User: Which surface of the target does this binder cover? The target is a PemK/MazF family toxin of a type II toxin-antitoxin system from Alphaproteobacteria, and the sequence may be only one domain of it. The binder is a 72-residue minibinder.
Target sequence: MTLEPKVGWLLNYSYLWADDHRRGDEEGIKNRPCALVTATRREGDRIVAIVVPVTHSPPADPTTAIEIPAVTKARLGLDAQRSWIICNEANVFAWPGPDLRAAAGRTPPSVWFGPLPPKLATAARQKLLGFARAGRLRQVPRTE
Starting binder sequence: MTEQERVLADLREITKGMQPAMAAKFMVPINRLSDPATSEAEKFQDRNELVVLFFEYEPELKAERAARGGNQ

Folding the sequences together gives this model.
């Protein structure tokens, strides 16, 4: 069964923060929701994906992030703590990659929490693109 | 093979399915990222350019699908 990427959805992922990678870490510390912001697709073959992390840590610079509304968090089955999509760094990997994780409590088992609202997904994609155009997007490539 | 080398190898294969003008745009940063003479600061910028191209490629794929007779 082929796992198809769903751009604009949250998935469970062993995200590696750019600061941790710079210090030499090769693995993420824990699984977290991440938004799939884009995936290149060749017809039926290779896919390179980009994900951005969700965190409970308020960003020091609010322009780097988008807060997820509480109603969206409830709909996706996430906890009630405030959360932000961090858009000035990303992990890049060959899809589906070894860092995808099953999201807890899903029946049947799935890596997906569910879709972000379209306007929120677009805003996250546009913010990441803005950092990339400015040459300010930090990226961590992940292995197979 | 390093993590970056694996991603670049996959990107080279992906460009083979693109329209020639778009593939040419991708190959510029891909080749610079593969070149040992490229500095780390330049590579940082090349990786950012690749992300910009990812977003441009999405419209090309949409246009290609429409041209095959899939009016929406």
């Amino acid at each position: 069964m082929t796992l198809e990427p769903k751009v604009g959805w949250l998935l469970n992922y062993s995200y590696l923060w750019a600061d941790d990678h710079r210090r030499g870490d090769e693995e993420g510390i824990k699984n977290r929701p991440c938004a799939l912001v884009t995936a290149t697709r060749r017809e039926g073959d290779r896919i390179v994906a980009i994900v951005v992390p969700v965190t409970h840590s308020p960003p020091a610079d609010p322009t780097t992030a988008i807060e997820i509304p509480a109603v969206t968090k409830a709909r996706l089955g996430l906890d009630a703590q405030r959360s932000w999509i961090i858009c000035n760094e990303a992990n890049v990997f060959a899809w589906p990659g070894p860092d995808l994780r099953a999201a807890a409590g899903r029946t049947p088992p799935s890596v997906w929490f569910g879709p972000l609202p379209p306007k929120l997904a677009t805003a996250a994609r546009q913010k990441l693109l803005g950092f990339a155009r400015a040459g300010r997007l930090r990226q961590v490539p992940r292995t197979e | 093979m390093t993590e970056q080398e694996r991603v670049l190898a996959d990107l080279r294969e992906i460009t083979k399915g693109m329209q020639p003008a778009m593939a040419a745009k991708f190959m510029v940063p891909i080749n610079r990222l593969s070149d040992p003479a490229t500095s780390e600061a330049e590579k940082f910028q090349d990786r950012n350019e690749l992300v910009v191209l990812f977003f441009e490629y999405e419209p090309e794929l949409k246009a290609e699908r429409a041209a095959r007779g899939g009016n929406q």

Expert: It covers a mixed surface. The target's strands supply an apolar floor that includes Val48, Ile50, Val92 and Phe93, its helix from Arg125 to Arg133 forms one side, and loops rich in arginine border the rest. The binder lays its first and third helices over this. Binder Val51 and Phe55 sit on apolar ground, Asp10 pairs with target Arg46, and Glu58 pairs with target Arg125. Structures and binding outcomes here are both computed, the outcomes being read from modelled complexes and how well their interfaces score; nothing is measured.

User: I wonder if you could help me understand the effect of Gln45Arg, in the third helix, on how well the binder recognises the target.

Expert: Predicted recognition looks essentially the same, so the starting design remains the incumbent. Gln45 hydrogen-bonds through its side chain to the backbone of target Gly135, while Arg45 makes no lasting contact. Small gains nearby, with binder Arg47 touching Gln139 and Phe54 touching Thr38, may make up for the lost bond.

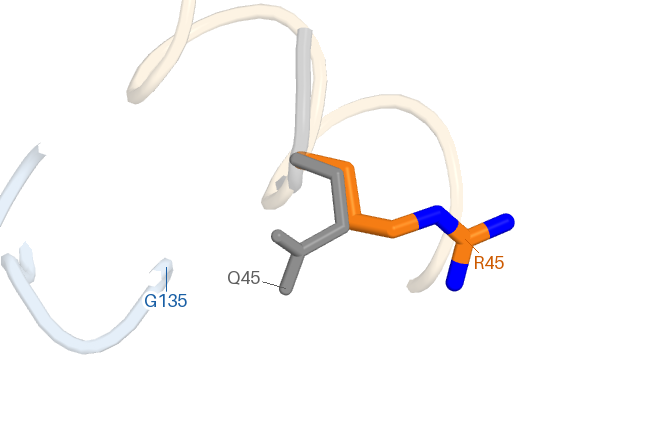
Gln45Arg near target Gly135, with the old side chain in gray, the new one in orange and the target in blue. Dashes in these pictures mark polar contacts in a single prediction; some don't hold up in repeat predictions, and the text doesn't count them.

User: Is Phe55Asn, also in the third helix, tolerated without loss of affinity?

Expert: Yes, it is tolerated, with predicted affinity about unchanged, and the incumbent stays. Phe55 lies against target Thr38, Arg125, Leu128 and Leu129. Asn55 keeps only Leu129 and adds a hydrogen bond to Arg125, which may partly offset the lost apolar contact. The binder also shifts in the model, so other contacts change too: Leu11 and Phe54 both lose Val48.

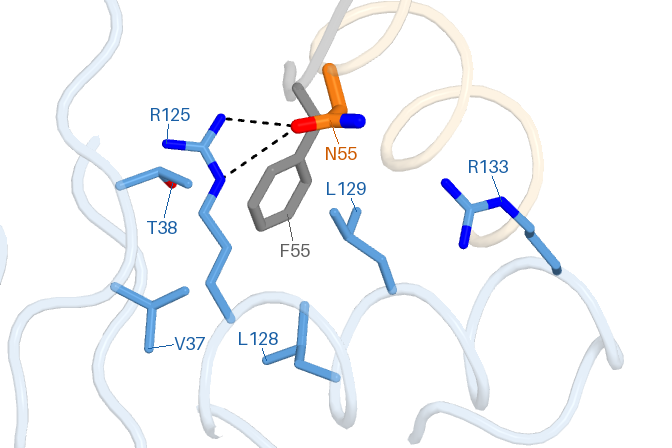
Phe55Asn beside target Thr38, Arg125, Leu128 and Leu129.

User: We are trying to decide which designs to keep, so may I ask whether the Arg47Trp mutant should bind the target worse than the incumbent?

Expert: No, it is predicted to bind better, and it becomes the new incumbent. The backbone of residue 47 keeps its hydrogen bond to target Gln139 whichever side chain is present. What Trp47 adds is contact with Pro141, and a broad aromatic ring plausibly suits a proline better than a charged arginine does. Binder Phe54 also reaches Thr38 and Ala39.

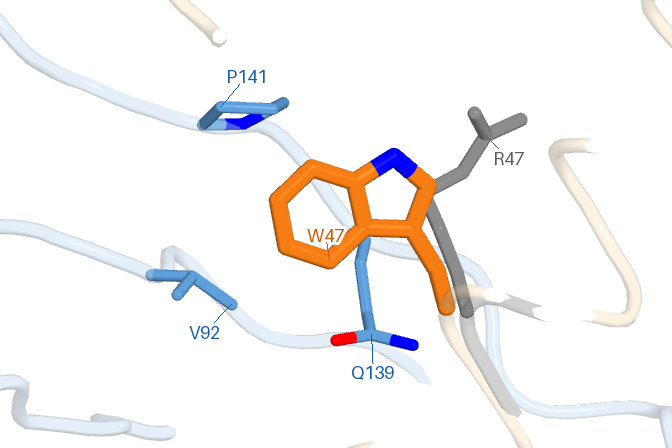
Arg47Trp near target Val92, Gln139 and Pro141.

User: What verdict would you give Leu11Ala/Ile14His/Asn48Arg/Glu58Met, made on the Trp47 design, for binding the target?

Expert: Unfavourable; predicted binding goes down by a large margin, and the incumbent stays. In the incumbent, Leu11 touches target Val48, and Ile14 covers a stretch from Thr40 to Val48. Asn48 hydrogen-bonds to the backbone of Arg136 and Leu137, and Glu58 forms a salt bridge with Arg125. The model finds no dependable placement for the mutant, so its new contacts can't be read. Losing apolar, polar and charged contacts together could explain the drop, but no single replacement can be blamed.

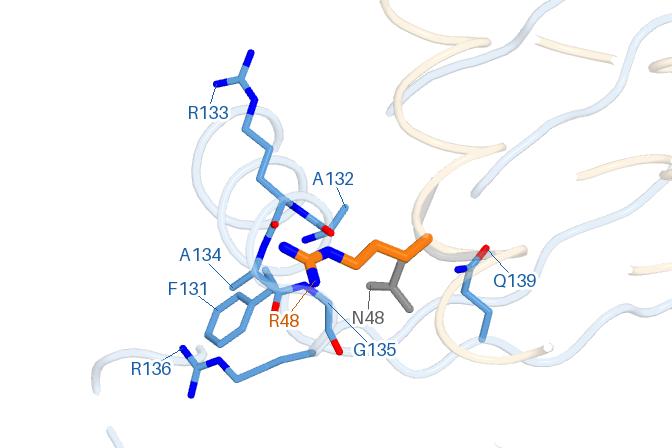
Asn48Arg laid onto the earlier design's pose, near target Ala132, Gly135 and Arg136.

User: I wonder if you could explain what Glu13Gln/Ile14Lys/Val52Ala/Phe55Ala does to recognition of the target.

Expert: Predicted recognition suffers badly, and the incumbent is kept. Glu13 rests on target Arg46, Ile14 spans Thr40 to Val48, Val52 touches Ala132 and Arg133, and Phe55 fills the area around Leu128 and Leu129. Again the mutant has no trustworthy placement. Lys14 would bring positive charge towards Arg41, Arg42 and Arg46, while the two alanines shrink apolar side chains. Either could contribute, but the replacements are not separated.

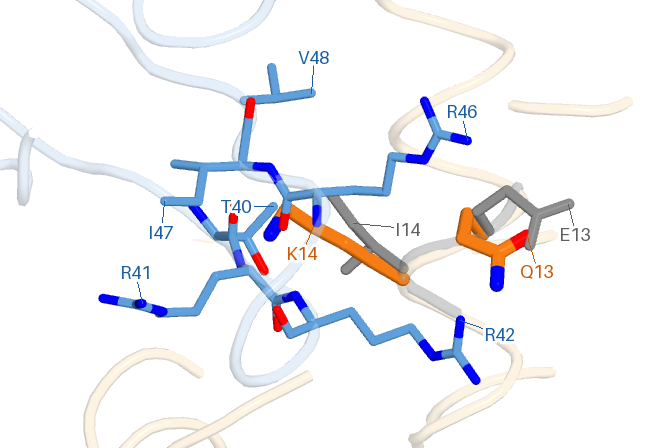
Glu13Gln and Ile14Lys laid onto the earlier design's pose, near target Arg41, Arg42, Arg46 and Val48.

User: Is Asp10His, in the first helix, tolerated without loss of affinity?

Expert: Yes, predicted affinity stays about level, and the incumbent is unchanged. Asp10 forms a salt bridge with target Arg46. His10 gives that up but still lies against Arg46 and adds Ala94, while Trp47 gains contact with Val92. These new contacts may compensate for the lost charge pair.

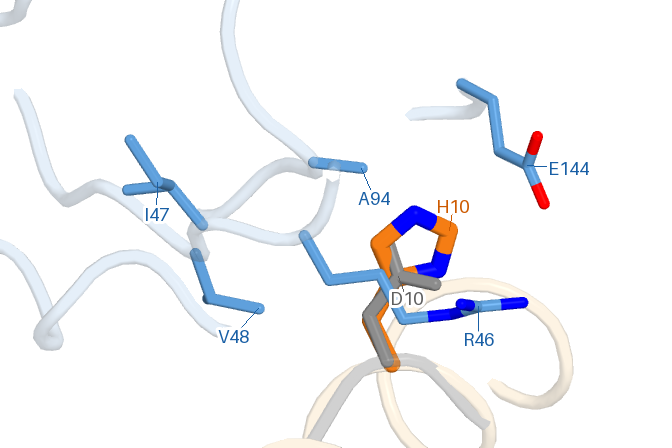
Asp10His near target Arg46, Ala94 and Glu144.

User: Should the Phe55Gln mutant bind the target worse than the incumbent?

Expert: Yes, much worse by prediction, so the incumbent stays. Phe55 has the same neighbours as before, Thr38, Arg125, Leu128 and Leu129, but with Gln55 the model gives no reliable arrangement to inspect. A polar side chain is a poor match for the two leucines, yet that can't be the whole story, because Asn55 held level in the starting design. The contacts do not explain the difference.

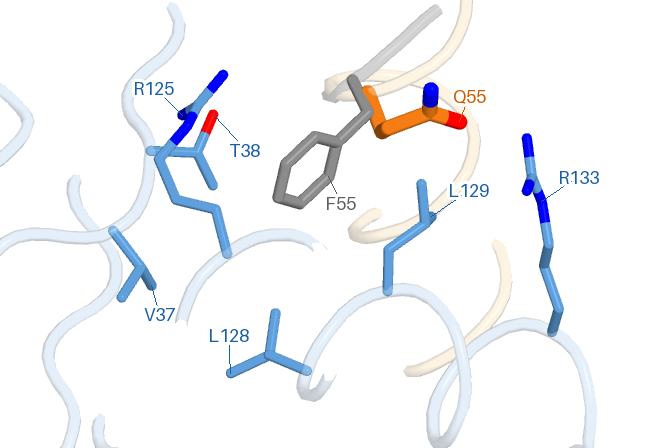
Phe55Gln laid onto the earlier design's pose, near target Thr38, Arg125, Leu128 and Leu129.

User: What verdict would you give Gln4Ala, near the start of the first helix?

Expert: Favourable; predicted binding goes up, and this mutant becomes the incumbent. Both Gln4 and Ala4 touch target Pro141, so the listed contacts do not account for the gain. One possibility is that a small side chain simply sits more easily here than a long polar one.

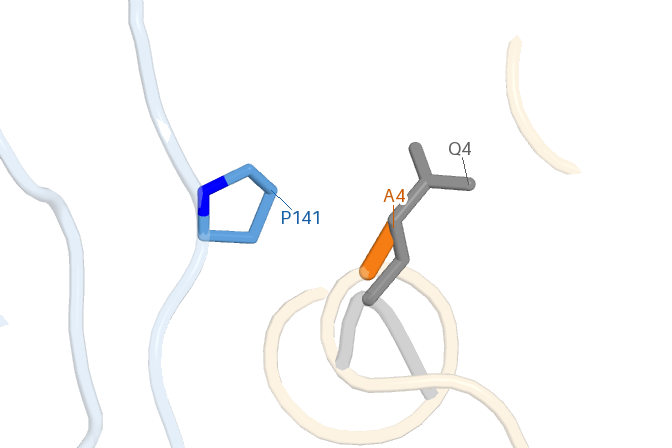
Gln4Ala beside target Pro141.

User: How does Ala4Ser, at that same position, affect recognition?

Expert: Predicted recognition looks essentially the same, and Ala4 stays in the incumbent. Ser4 only grazes Pro141, where Ala4 makes fuller contact. Since serine is also small, the result fits the idea that size matters more than polarity at this position.

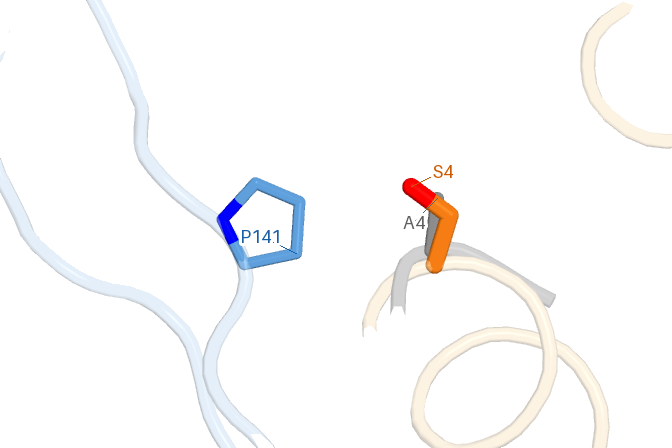
Ala4Ser beside target Pro141.

User: Is Ile14Gln tolerated without loss of affinity?

Expert: No, predicted affinity is lost, and the incumbent keeps Ile14. Gln14 gains hydrogen bonds to target Thr40 and to the backbone of Arg41 and Arg46. It gives up Arg42, Ile47 and Val48, however. The likely reading is that the new polar bonds do not repay the lost apolar contact.

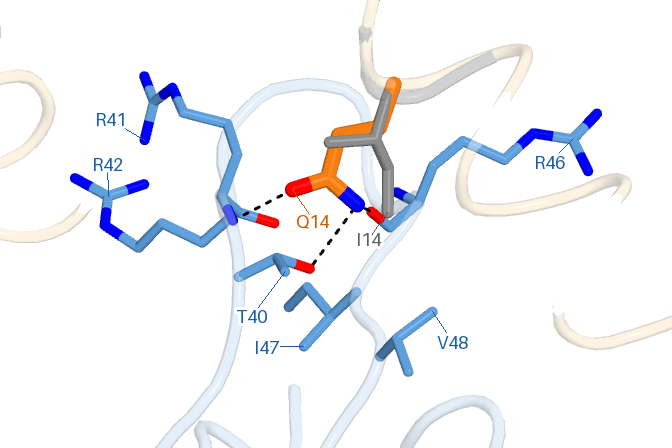
Ile14Gln near target Thr40, Arg41, Arg46, Ile47 and Val48.

User: Would you expect Arg6Gln/Val7Ile/Asp10His/Phe54Gln to bind worse than the incumbent?

Expert: No, it is predicted to bind better, and it takes over as the incumbent. Arg6 merely touches target Thr143, whereas Gln6 hydrogen-bonds to Thr143 and to the backbone of Glu144. Ile7 keeps Val7's contacts with Val92 and Phe93. His10 trades the Arg46 salt bridge for a hydrogen bond to Glu144, still touching Arg46 and Ala94. Gln54 gives up most of Phe54's apolar contacts but hydrogen-bonds to Thr40. Tyr57 also now hydrogen-bonds to the backbone of Arg41. The added polar bonds may outweigh the lost contact, but the four changes arrive together, and Asp10His alone was neutral in an earlier incumbent.

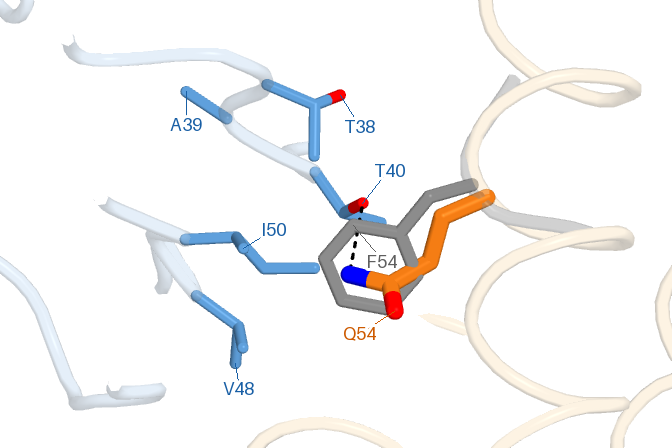
Phe54Gln near target Thr38, Ala39, Thr40, Val48 and Ile50.

User: What verdict would you give Gly17Thr, at the far end of the first helix?

Expert: Neutral; predicted binding is flat, and the incumbent stays. The hydrogen bond to target Arg42 comes from the backbone of residue 17, so it survives the change. Thr17 adds contact with Glu43, while His10 loses its contact with Arg46, a small exchange that may roughly cancel.

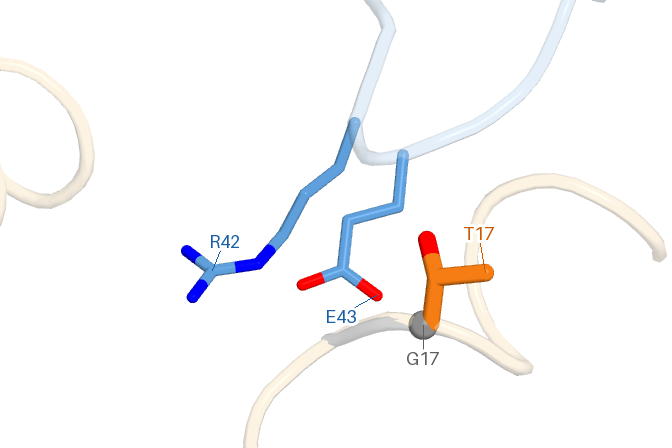
Gly17Thr near target Arg42 and Glu43.

User: How does Ile7Leu/Leu11Ile/Glu13Trp/Tyr57Ile affect recognition of the target?

Expert: Predicted recognition suffers, and the incumbent is kept. Leu7 gains Val48 and Pro141, but Ile11 now only brushes Val48. Trp13 still lies on Arg46, as Glu13 does. Ile57 loses Tyr57's hydrogen bond to the backbone of Arg41 and its contact with Arg42, and Gln6 loses both of its hydrogen bonds. Fewer polar bonds may explain the drop, though the set can't show which replacement is responsible.

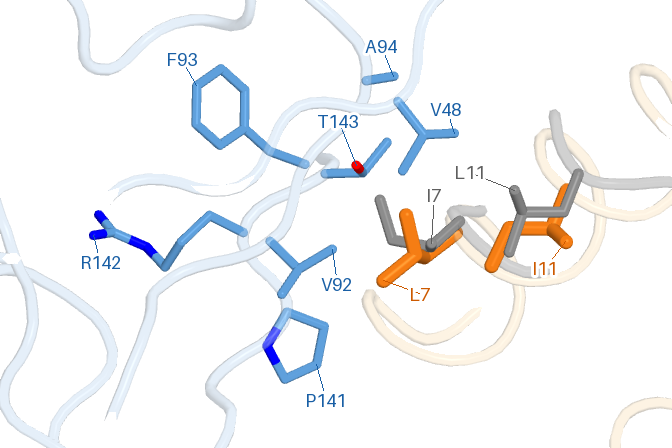
Ile7Leu and Leu11Ile near target Val48, Val92, Phe93 and Pro141.

User: Is Arg68Glu, towards the end of the third helix, tolerated without loss of affinity?

Expert: Yes, with predicted affinity about unchanged; the incumbent stays. Arg68 pairs with target Glu43 in the starting design but has no lasting contact in the incumbent, so there is little to lose. Glu68 does come near Glu43, an unhelpful like charge, while Leu61 gains contact with Arg42.

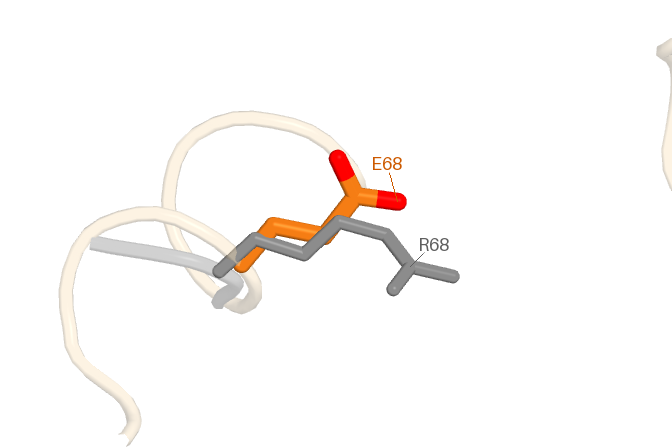
Arg68Glu, with no target residue close enough to be drawn.

User: Should Glu49Gln, in the third helix, bind the target worse than the incumbent?

Expert: No, about the same by prediction, and the incumbent does not change. Neither Glu49 nor Gln49 makes a lasting contact with the target, so removing the charge probably has little to act on.

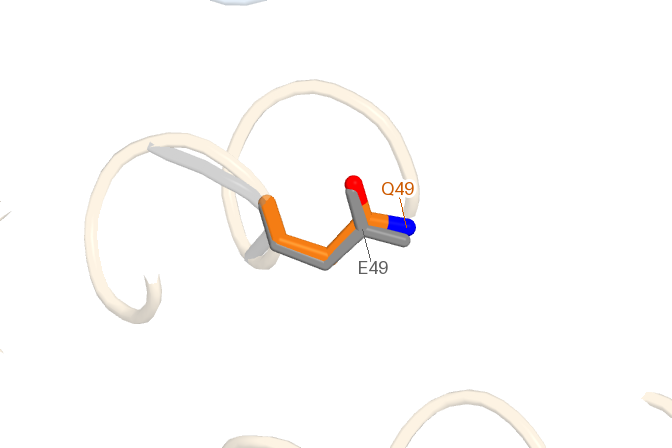
Glu49Gln, with no target residue close enough to be drawn.

User: And your verdict on Ala21Asp, in the second helix?

Expert: Neutral; predicted binding is flat, and the incumbent stays. Neither Ala21 nor Asp21 has a lasting contact with the target, so even a new negative charge seems to go unnoticed.

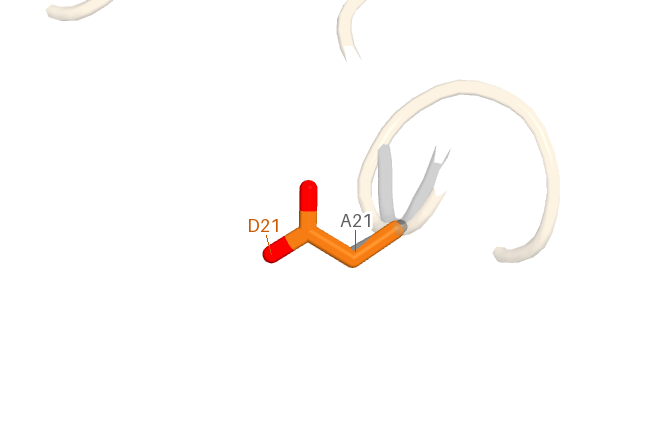
Ala21Asp, with no target residue close enough to be drawn.

User: Which design stands as the overall best, then?

Expert: The one carrying Gln4Ala, Arg6Gln, Val7Ile, Asp10His, Arg47Trp and Phe54Gln. It is predicted to bind far better than the starting design, though whether it truly binds is unknown.
Final binder sequence: MTEAEQILAHLREITKGMQPAMAAKFMVPINRLSDPATSEAEKFQDWNELVVLQFEYEPELKAERAARGGNQ

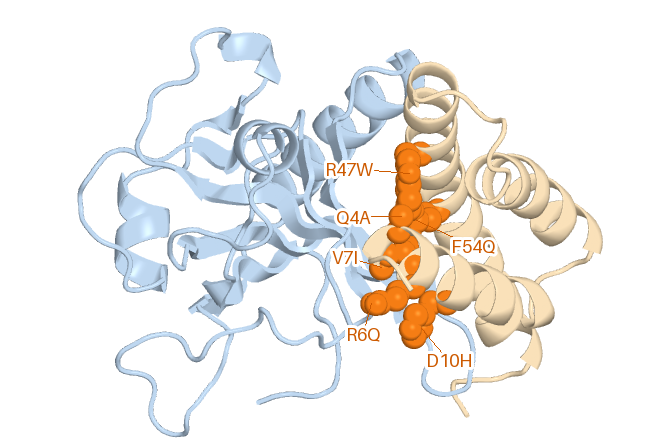
The whole final complex, with the target in pale blue, the binder in pale orange and the side chains that differ from the start as orange spheres.

User: What does this target want from a binder?

Expert: The predictions favor apolar side chains over the apolar floor, with polar groups placed around it. Ile14 is the clearest case, since glutamine there costs predicted binding even while adding hydrogen bonds. Phe55 is best kept aromatic: glutamine does great harm, although asparagine was tolerated in the starting design. Tryptophan at 47 beats arginine, and a small residue at 4, alanine or serine, suits the spot by Pro141.

Around the edge, Gln6, His10, Gln54 and Tyr57 offer hydrogen bonds to the loops and the neighbouring strand. Their separate worth is unproven, because they were changed in groups, apart from Asp10His, which was neutral alone. Asn48 and Glu58, which bond to the Arg136–Leu137 backbone and to Arg125, look worth keeping, but they too were tested only in a group that failed.

What to avoid is polar side chains in place of Ile14, and probably extra positive charge facing the target's arginines, although Gln45Arg did no harm. Positions 21 and 49, which don't touch the target, offer little to gain in these predictions.